Substitutions in a nanobody against a copper binding plastocyanin/azurin family protein

The surface covered by the nanobody consisted mostly of loops, with a small contribution from strands, on a copper binding plastocyanin/azurin family protein from Sphingobacteriaceae. Every structure and binding effect described here was predicted by computation rather than measured.

Target sequence: MSKLKIINWLLPTVLLFGWMVGGCSQKPQHTPIRVKVTLQQMQFTPSEIHVHVGDTVVFINKGIVIHDVTEENEKAWTSGPIPVGESFERVVQEDVKYYCSLHPVMKGKIITIRQ

Starting nanobody: QVQLQESGGGLVQAGGSLKLSCTASGLTDNIVWMGWFRQIARKKREFVASINLDDGRKNYLDSVKGRFIISRDDAKNTLYLQMNSLKPEDTAVYYCAALEKLPGGPVPGYPMYWGQGTQVTVSS

This is the structural model for those sequences.
Amino acid sequence: MSKLKIINWLLPTVLLFGWMVGGCSQKPQHTPIRVKVTLQQMQFTPSEIHVHVGDTVVFINKGIVIHDVTEENEKAWTSGPIPVGESFERVVQEDVKYYCSLHPVMKGKIITIRQ
Amino acid sequence: QVQLQESGGGLVQAGGSLKLSCTASGLTDNIVWMGWFRQIARKKREFVASINLDDGRKNYLDSVKGRFIISRDDAKNTLYLQMNSLKPEDTAVYYCAALEKLPGGPVPGYPMYWGQGTQVTVSS
Repeated sequence: MSKLKIINWLLPTVLLFGWMVGGCSQKPQHTPIRVKVTLQQMQFTPSEIHVHVGDTVVFINKGIVIHDVTEENEKAWTSGPIPVGESFERVVQEDVKYYCSLHPVMKGKIITIRQ
Repeated sequence: QVQLQESGGGLVQAGGSLKLSCTASGLTDNIVWMGWFRQIARKKREFVASINLDDGRKNYLDSVKGRFIISRDDAKNTLYLQMNSLKPEDTAVYYCAALEKLPGGPVPGYPMYWGQGTQVTVSS
């Protein structure tokens, strides 16, 4: 009377399926993106951005005069001069206040998003 | 007017050193900044190093800090870039540049002057 042994073969498969679902709980990963900031009309636009560490900020001079992007607190880094129509890229590592050292009224911020 | 001439480029092995020179003529009291850019093949020109002529502040690209030293000889109107511990990634055309600050108006003009460039090639 071997008809009952077939049922035992199917039960282990159902249990293995349940284990696979429980093991797939992963937090969403942020894929690095590129975020644009335009230098025009004596402004950084947008003047405040919220990005993740590892994202790239692309500063594009669409104005009529030369600009730069310089870290404001200690002047720890600068793009150097960015001619009209050119750009500067920086990978985000931390919160930053920056300005144009040629036109100091132009100010902007990078604010990092925590997980 | 403002003219910039680079020299001192060439071929060097990795780990070696070069000193670039930029001789300037026609400089005015309105020149406020001098520096170096480089163009790596198939890439945009990037800032390397600068001197602010008003206060002497120097700035460097992060990847060259501690290896490159910018300096100026005022008597000779010559800008220098001492490049140490050179890497193949430093292979580029190096340009001298200067900014003039034009007075007047609510938005100052900053004409930029460029040299012709000098090739630096770092072999493995």

Numbering is sequential along each chain and follows no antibody scheme. In the starting model, CDR3 lay against target M42, I66, P81, L102 and H103, while CDR2 met target K75 and T78. Framework F47 covered target T78 to G80, and framework D62 formed a salt bridge with target R90. Each candidate was compared with its parent sequence, the best design at that point. All substituted positions belong to the binder.

Candidate 1. The substitutions were V to F at position 107, P to S at 108 and Y to N at 110. V107 had rested on target M42, P108 had grazed target H103, and Y110 had contacted target I66, L102 and H103, hydrogen bonding to the L102 backbone. Once these were in the sequence, predicted affinity was far lower. No reliable pose emerged. Loss of the aromatic ring was a plausible cause, but was not tested alone.

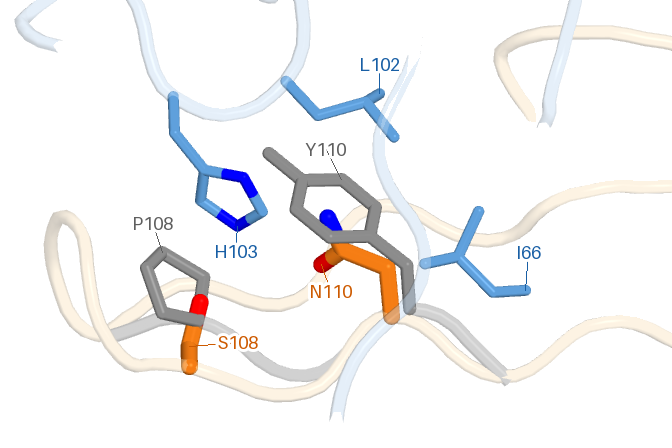
Y to N at 110 and P to S at 108 near target I66, L102 and H103, with old side chains gray, new ones orange and target residues blue. These views use one predicted model apiece and draw its polar contacts as dashes; some don't hold up in repeat predictions, and the text doesn't count them.

Candidate 2. N to L at position 59 was paired with P to L at 108, beside target H103. N59 had touched target T78 and hydrogen bonded to the target K75 backbone. This variant was modelled as a much weaker binder than the parent sequence. L59 kept only the T78 contact. Although the L108 backbone bonded to target H103, binder V107 left target M42, and Y110 lost its hydrogen bond and its contact with target I66, suggesting a disturbed CDR3.

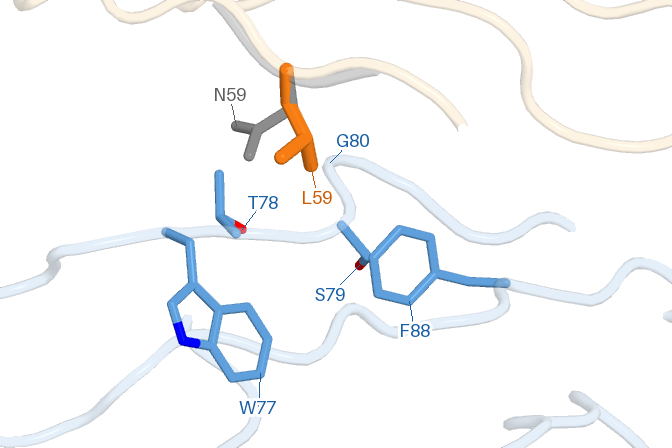
N to L at 59, superimposed near target W77, T78, S79, G80 and F88.

Candidate 3. D to P at position 29 altered a CDR1 residue with no steady target contact. For this variant, computed binding persisted essentially unchanged, and the parent sequence was kept. P29 also stayed off the target. The hydrogen bond from binder N59 to target K75 disappeared, so that bond was probably worth little alone.

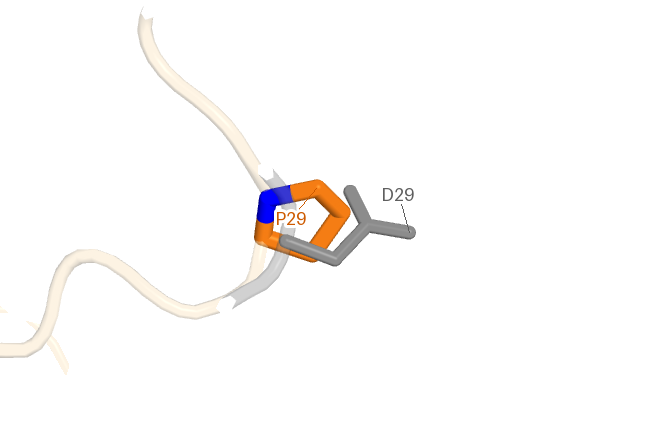
D to P at 29, with no target residue close enough to draw.

Candidate 4. L to I at position 102, G to Y at 105 and P to I at 111 replaced three CDR3 residues that lacked steady contacts. With these in place, predicted affinity was higher, and this became the parent sequence. Only I111 reached the target, brushing I66. The binder P108 backbone gained a hydrogen bond to target H103, while binder M112 left target I66. The loop may have settled differently, though no single substitution could be credited.

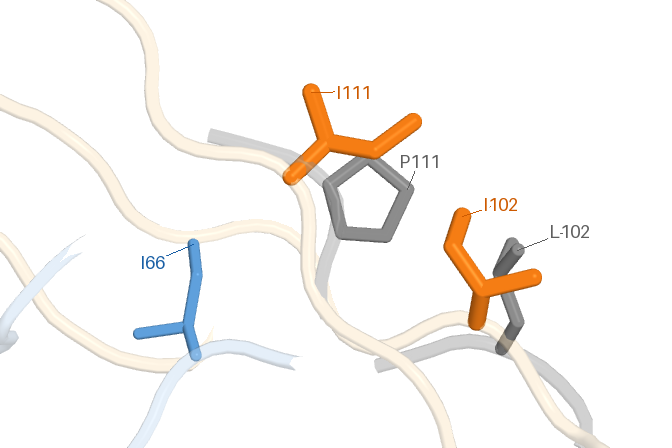
P to I at 111 and L to I at 102, with target I66.

Candidate 5. I to L at position 102 restored the original residue where isoleucine had made no lasting contact. The variant was about equal to the parent sequence in predicted binding and was not adopted. The leucine likewise stayed clear, although binder K44 gained a salt bridge with target E89. The preceding gain therefore probably arose from position 105, 111 or both.

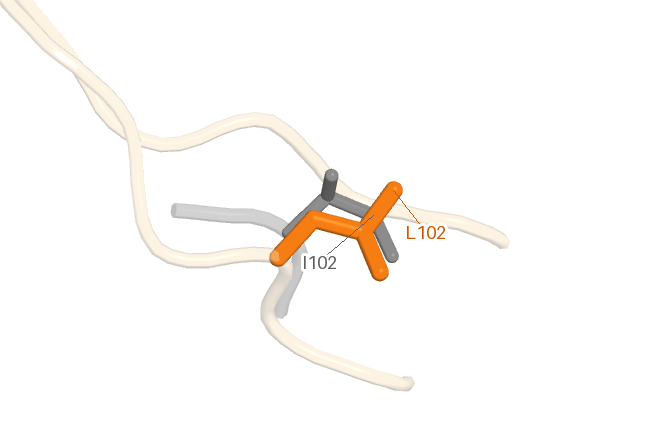
I to L at binder position 102, with no target residue in drawing range.

Candidate 6. L to P at position 99 accompanied I to R at 111. L99 had packed against target P81 and L102, and I111 had skimmed target I66. Predicted binding deteriorated sharply, and the binder could not be placed with confidence. Proline may have distorted the base of CDR3, or arginine may have brought charge too near a nonpolar patch.

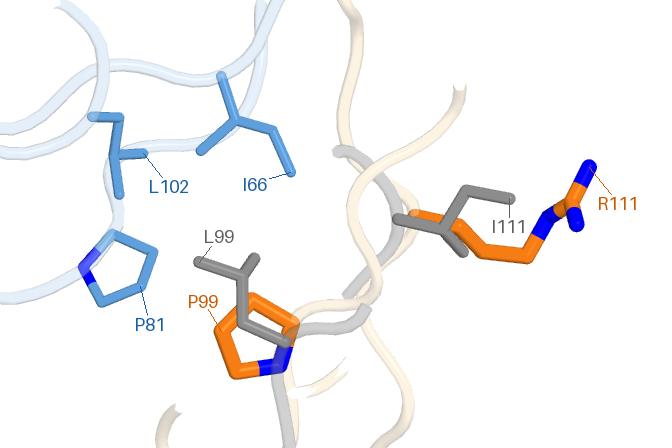
L to P at 99 and I to R at 111, overlaid on the parent pose near target I66, P81 and L102.

Candidate 7. The substitutions were R to S at position 57, L to T at 99 and M to E at 112. R57 had touched target K75, L99 target P81 and L102, and M112 target P81. Once all three were present, expected affinity was much lower. The model gave no dependable pose. Two hydrophobic neighbours of target P81 had become polar, which plausibly suited its nonpolar ring poorly.

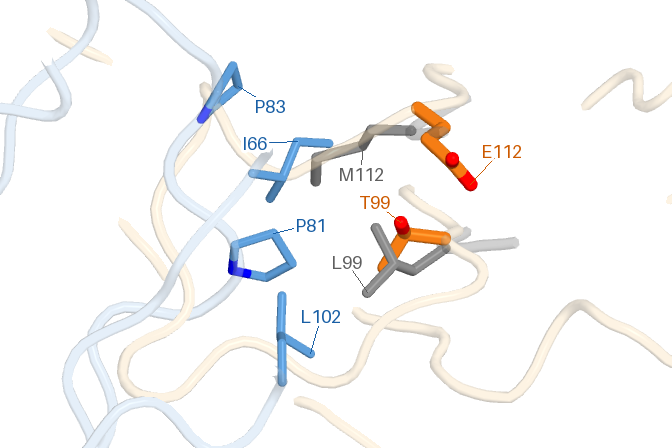
L to T at 99 and M to E at 112, overlaid on the parent pose near target I66, P81, P83 and L102.

Candidate 8. L to M at position 99 changed only the residue lying on target P81 and L102. This variant was predicted to be a far weaker binder than the parent sequence. M99 kept both contacts, binder M112 regained target I66, and binder N59 lost its hydrogen bond. These shifts did not explain so large an effect, although leucine's branched shape may have fitted better than flexible methionine.

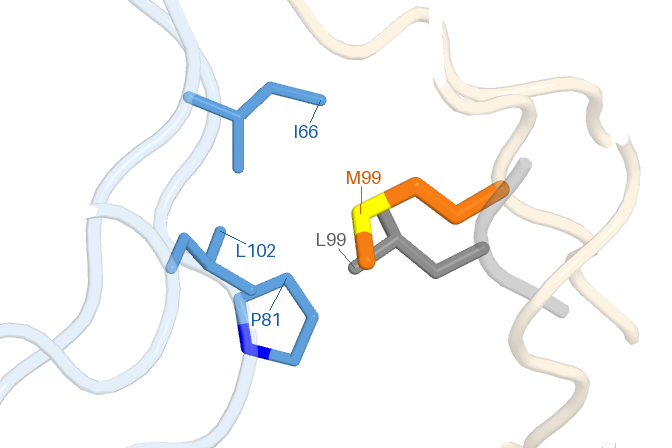
L to M at 99 beside target I66, P81 and L102.

Candidate 9. V to P at position 107 came with I to P at 111. V107 had lightly touched target M42 and H103, as I111 had target I66. For this pair, modelled binding deteriorated greatly. P107 grazed only H103, P111 made no steady contact, and binder P108 lost its bond to target H103. Two added prolines may have restricted the loop too much for that bond to form.

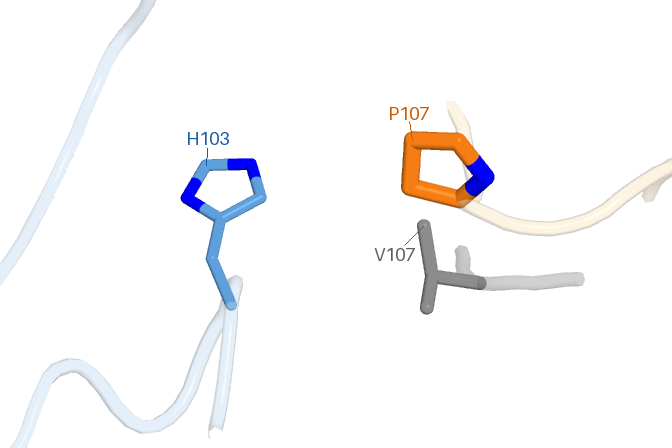
V to P at 107, superimposed beside target H103.

Candidate 10. Y to N at position 110 was combined with I to V at 111, next to target I66. Y110 had lain on target L102 and H103 and bonded to the L102 backbone. With both substitutions, predicted affinity was far lower. N110 instead contacted target I66 and bonded to its backbone, while V111 still brushed it. Binder L99 also reached I66, but N59 and P108 lost their hydrogen bonds. The new contacts apparently could not replace those at target L102 and H103.

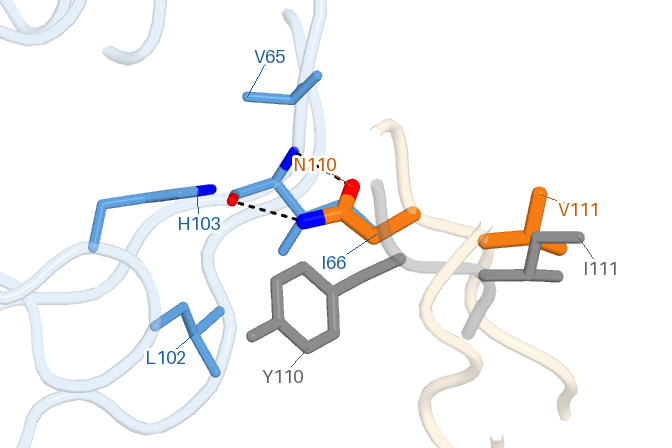
Y to N at 110 and I to V at 111 near target V65, I66, L102 and H103.

Candidate 11. V to T at position 107 and P to R at 108 replaced a valine grazing target M42 and H103 and a proline bonded to H103. The variant was much like the parent sequence in computed binding and was set aside. T107 had no steady contact, whereas R108 kept the bond and leaned on H103. Because the bond came from the backbone, it presumably did not require proline.

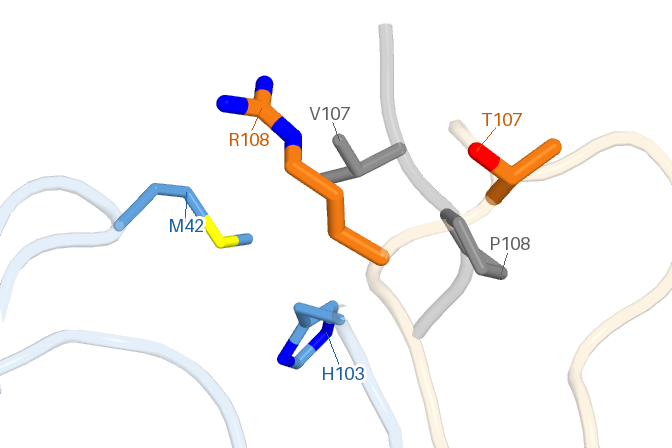
P to R at 108 and V to T at 107 near target M42 and H103.

Candidate 12. V to S at position 107 changed that same lightly engaged valine alone. For this variant, predicted binding deteriorated. S107 still grazed target M42 and H103, but H103 lost both its bond to binder P108 and its packing with binder Y110. A branched residue at 107 may have helped by shaping the loop.

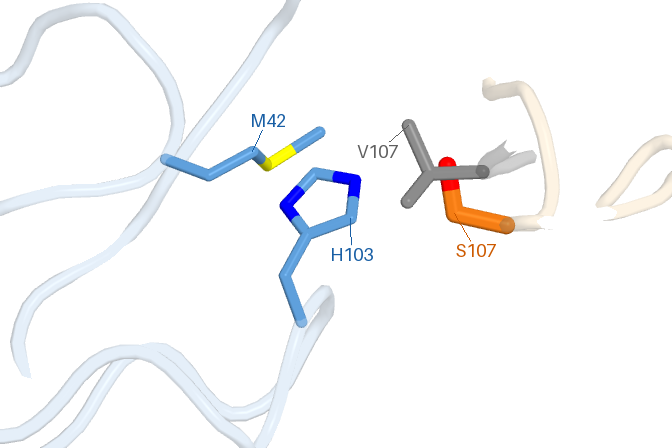
V to S at 107 near target M42 and H103.

Candidate 13. G to L at position 109 added a side chain where there had been no steady contact. Once it was in the sequence, predicted affinity was higher, and the substitution was carried forward. L109 packed against target V65, and binder P108 replaced Y110 in packing against target H103. Burial of the two aliphatic side chains at the new contact probably supplied the gain.

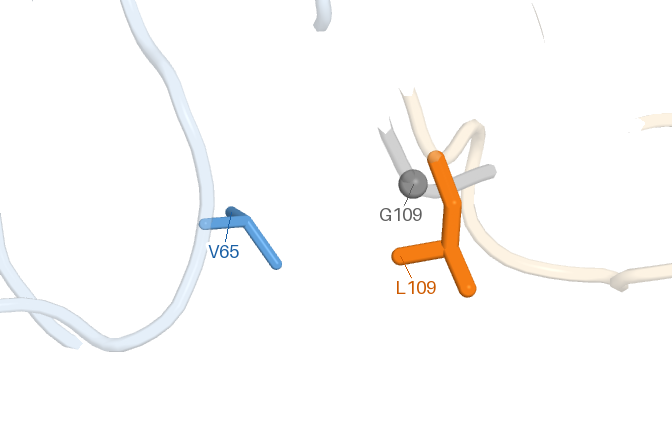
G to L at 109 beside target V65.

Candidate 14. W to F at position 33 and V to I at 107 altered residues resting on target P81 and M42, respectively. This variant was modelled as roughly equal to the parent sequence, which was retained. I107 kept the M42 contact, while F33 had no steady partner. Binder L99 and M112 may have covered target P81 sufficiently.

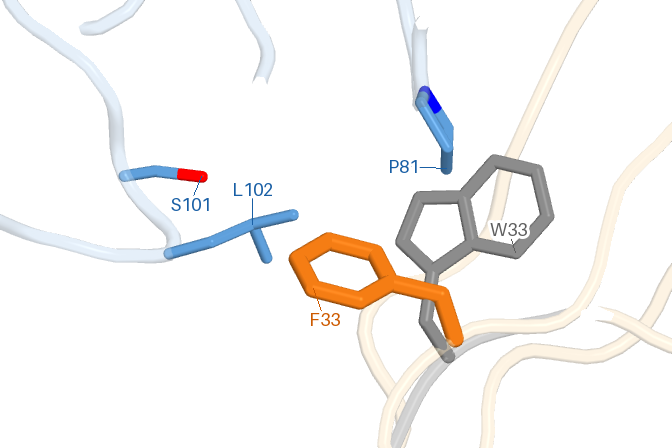
W to F at 33 near target P81, S101 and L102.

Candidate 15. The substitutions were N to E at position 59, L to F at 109 and Y to W at 110. N59 had engaged target K75 and T78, L109 target V65, and Y110 target L102. Expected binding deteriorated markedly. W110 preserved the tyrosine's contacts, but E59 kept only T78 and F109 left V65. Contacts with target M42, A76 and G80 also vanished, suggesting a broad loosening that could not be assigned to one substitution.

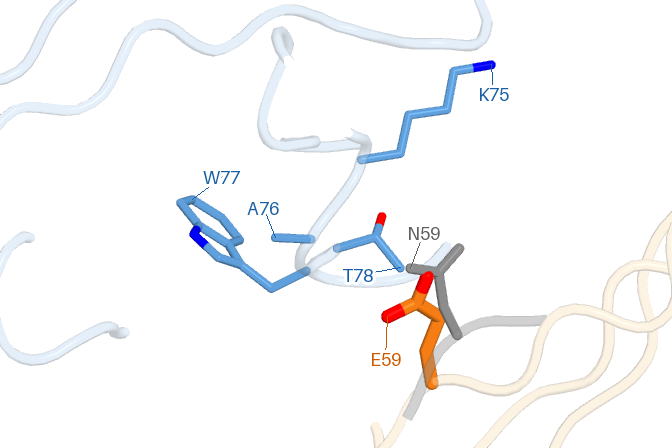
N to E at 59 near target K75, A76, W77 and T78.

Candidate 16. L to F at position 99, L to S at 109 and Y to F at 110 replaced residues that together covered target V65, P81 and L102. With these in place, computed affinity was far lower. No trustworthy pose was obtained. Crowding at 99, reduced nonpolar surface at 109 and removal of the hydroxyl at 110 were all possible causes.

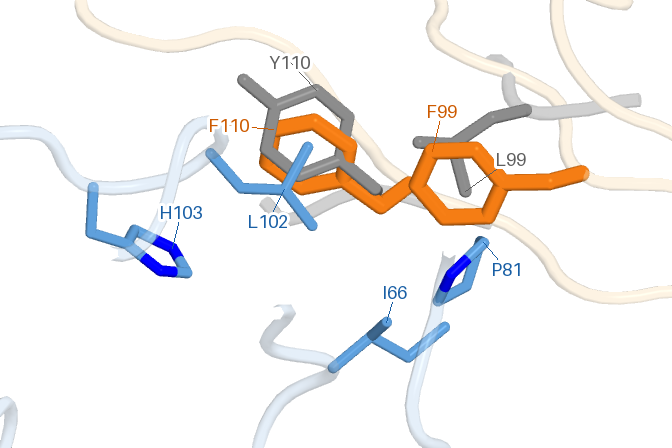
L to F at 99 and Y to F at 110 near target I66, P81, L102 and H103.

Candidate 17. N to F at position 59 was paired with V to I at 107. N59 had bonded to target K75 and touched T78, and V107 had rested on target M42. This variant was predicted to be a stronger binder than the parent sequence and replaced it. F59 packed against target T70, K75, W77 and T78, while I107 had no steady contact and binder F37 left target G80. Broad aromatic packing probably outweighed the lost hydrogen bond, although F59 was not tested alone.

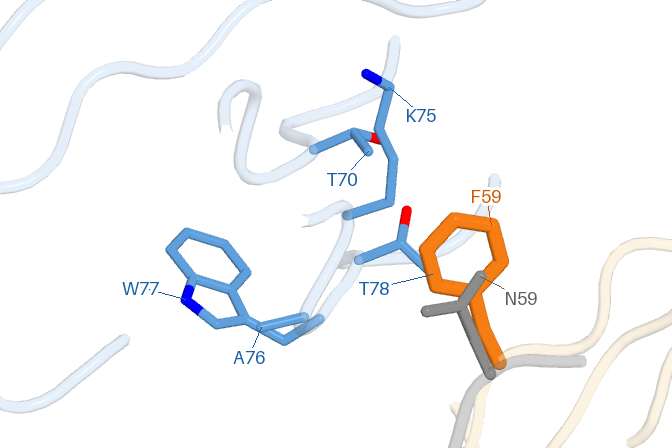
N to F at 59 near target T70, K75, A76, W77 and T78.

Candidate 18. P to M at position 108 replaced a residue that lay against target H103 and bonded to it through the backbone. Predicted binding persisted about unchanged, and the parent sequence stood. M108 made both interactions, again suggesting some freedom in this side chain.

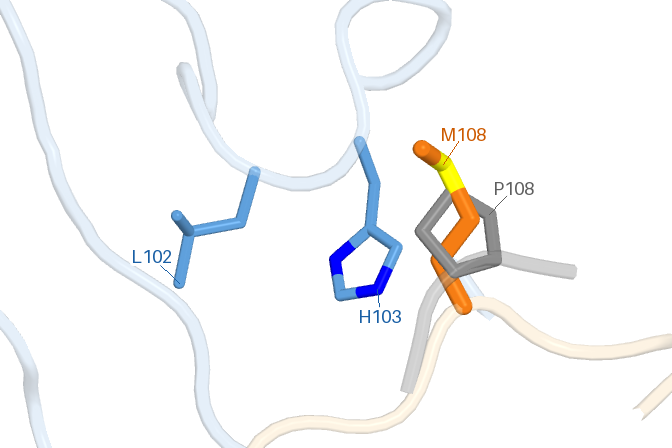
P to M at 108 near target L102 and H103.

The best design was candidate 17, which had a confidently modelled interface and was predicted to bind far better than the start. It carried N to F at position 59, L to I at 102, G to Y at 105, V to I at 107, G to L at 109 and P to I at 111.

Final sequence: QVQLQESGGGLVQAGGSLKLSCTASGLTDNIVWMGWFRQIARKKREFVASINLDDGRKFYLDSVKGRFIISRDDAKNTLYLQMNSLKPEDTAVYYCAALEKIPGYPIPLYIMYWGQGTQVTVSS

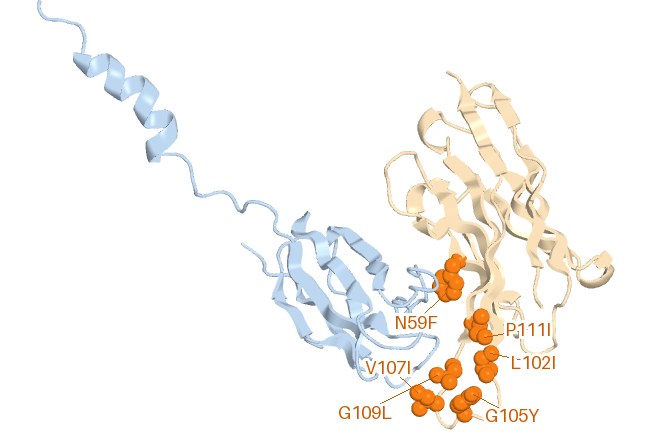
The final complex, with the target pale blue, the binder pale orange and side chains differing from the start as orange spheres.

Overall, the predictions favored closely fitted nonpolar side chains on the target's loops: an aromatic ring at binder position 59 against target T70, K75, W77 and T78, leucine at 99 on target P81 and L102, and leucine at 109 on target V65. They also favored keeping binder Y110 bonded to the target L102 backbone, and a CDR3 shape that let the backbone at 108 bond to target H103. Framework F37, K44, F47, D62 and K65 contributed contacts but were never varied. The predictions disfavored even methionine at 99, as well as serine at 107 and combinations that added prolines to CDR3 or made its residues at 99, 110 and 112 more polar.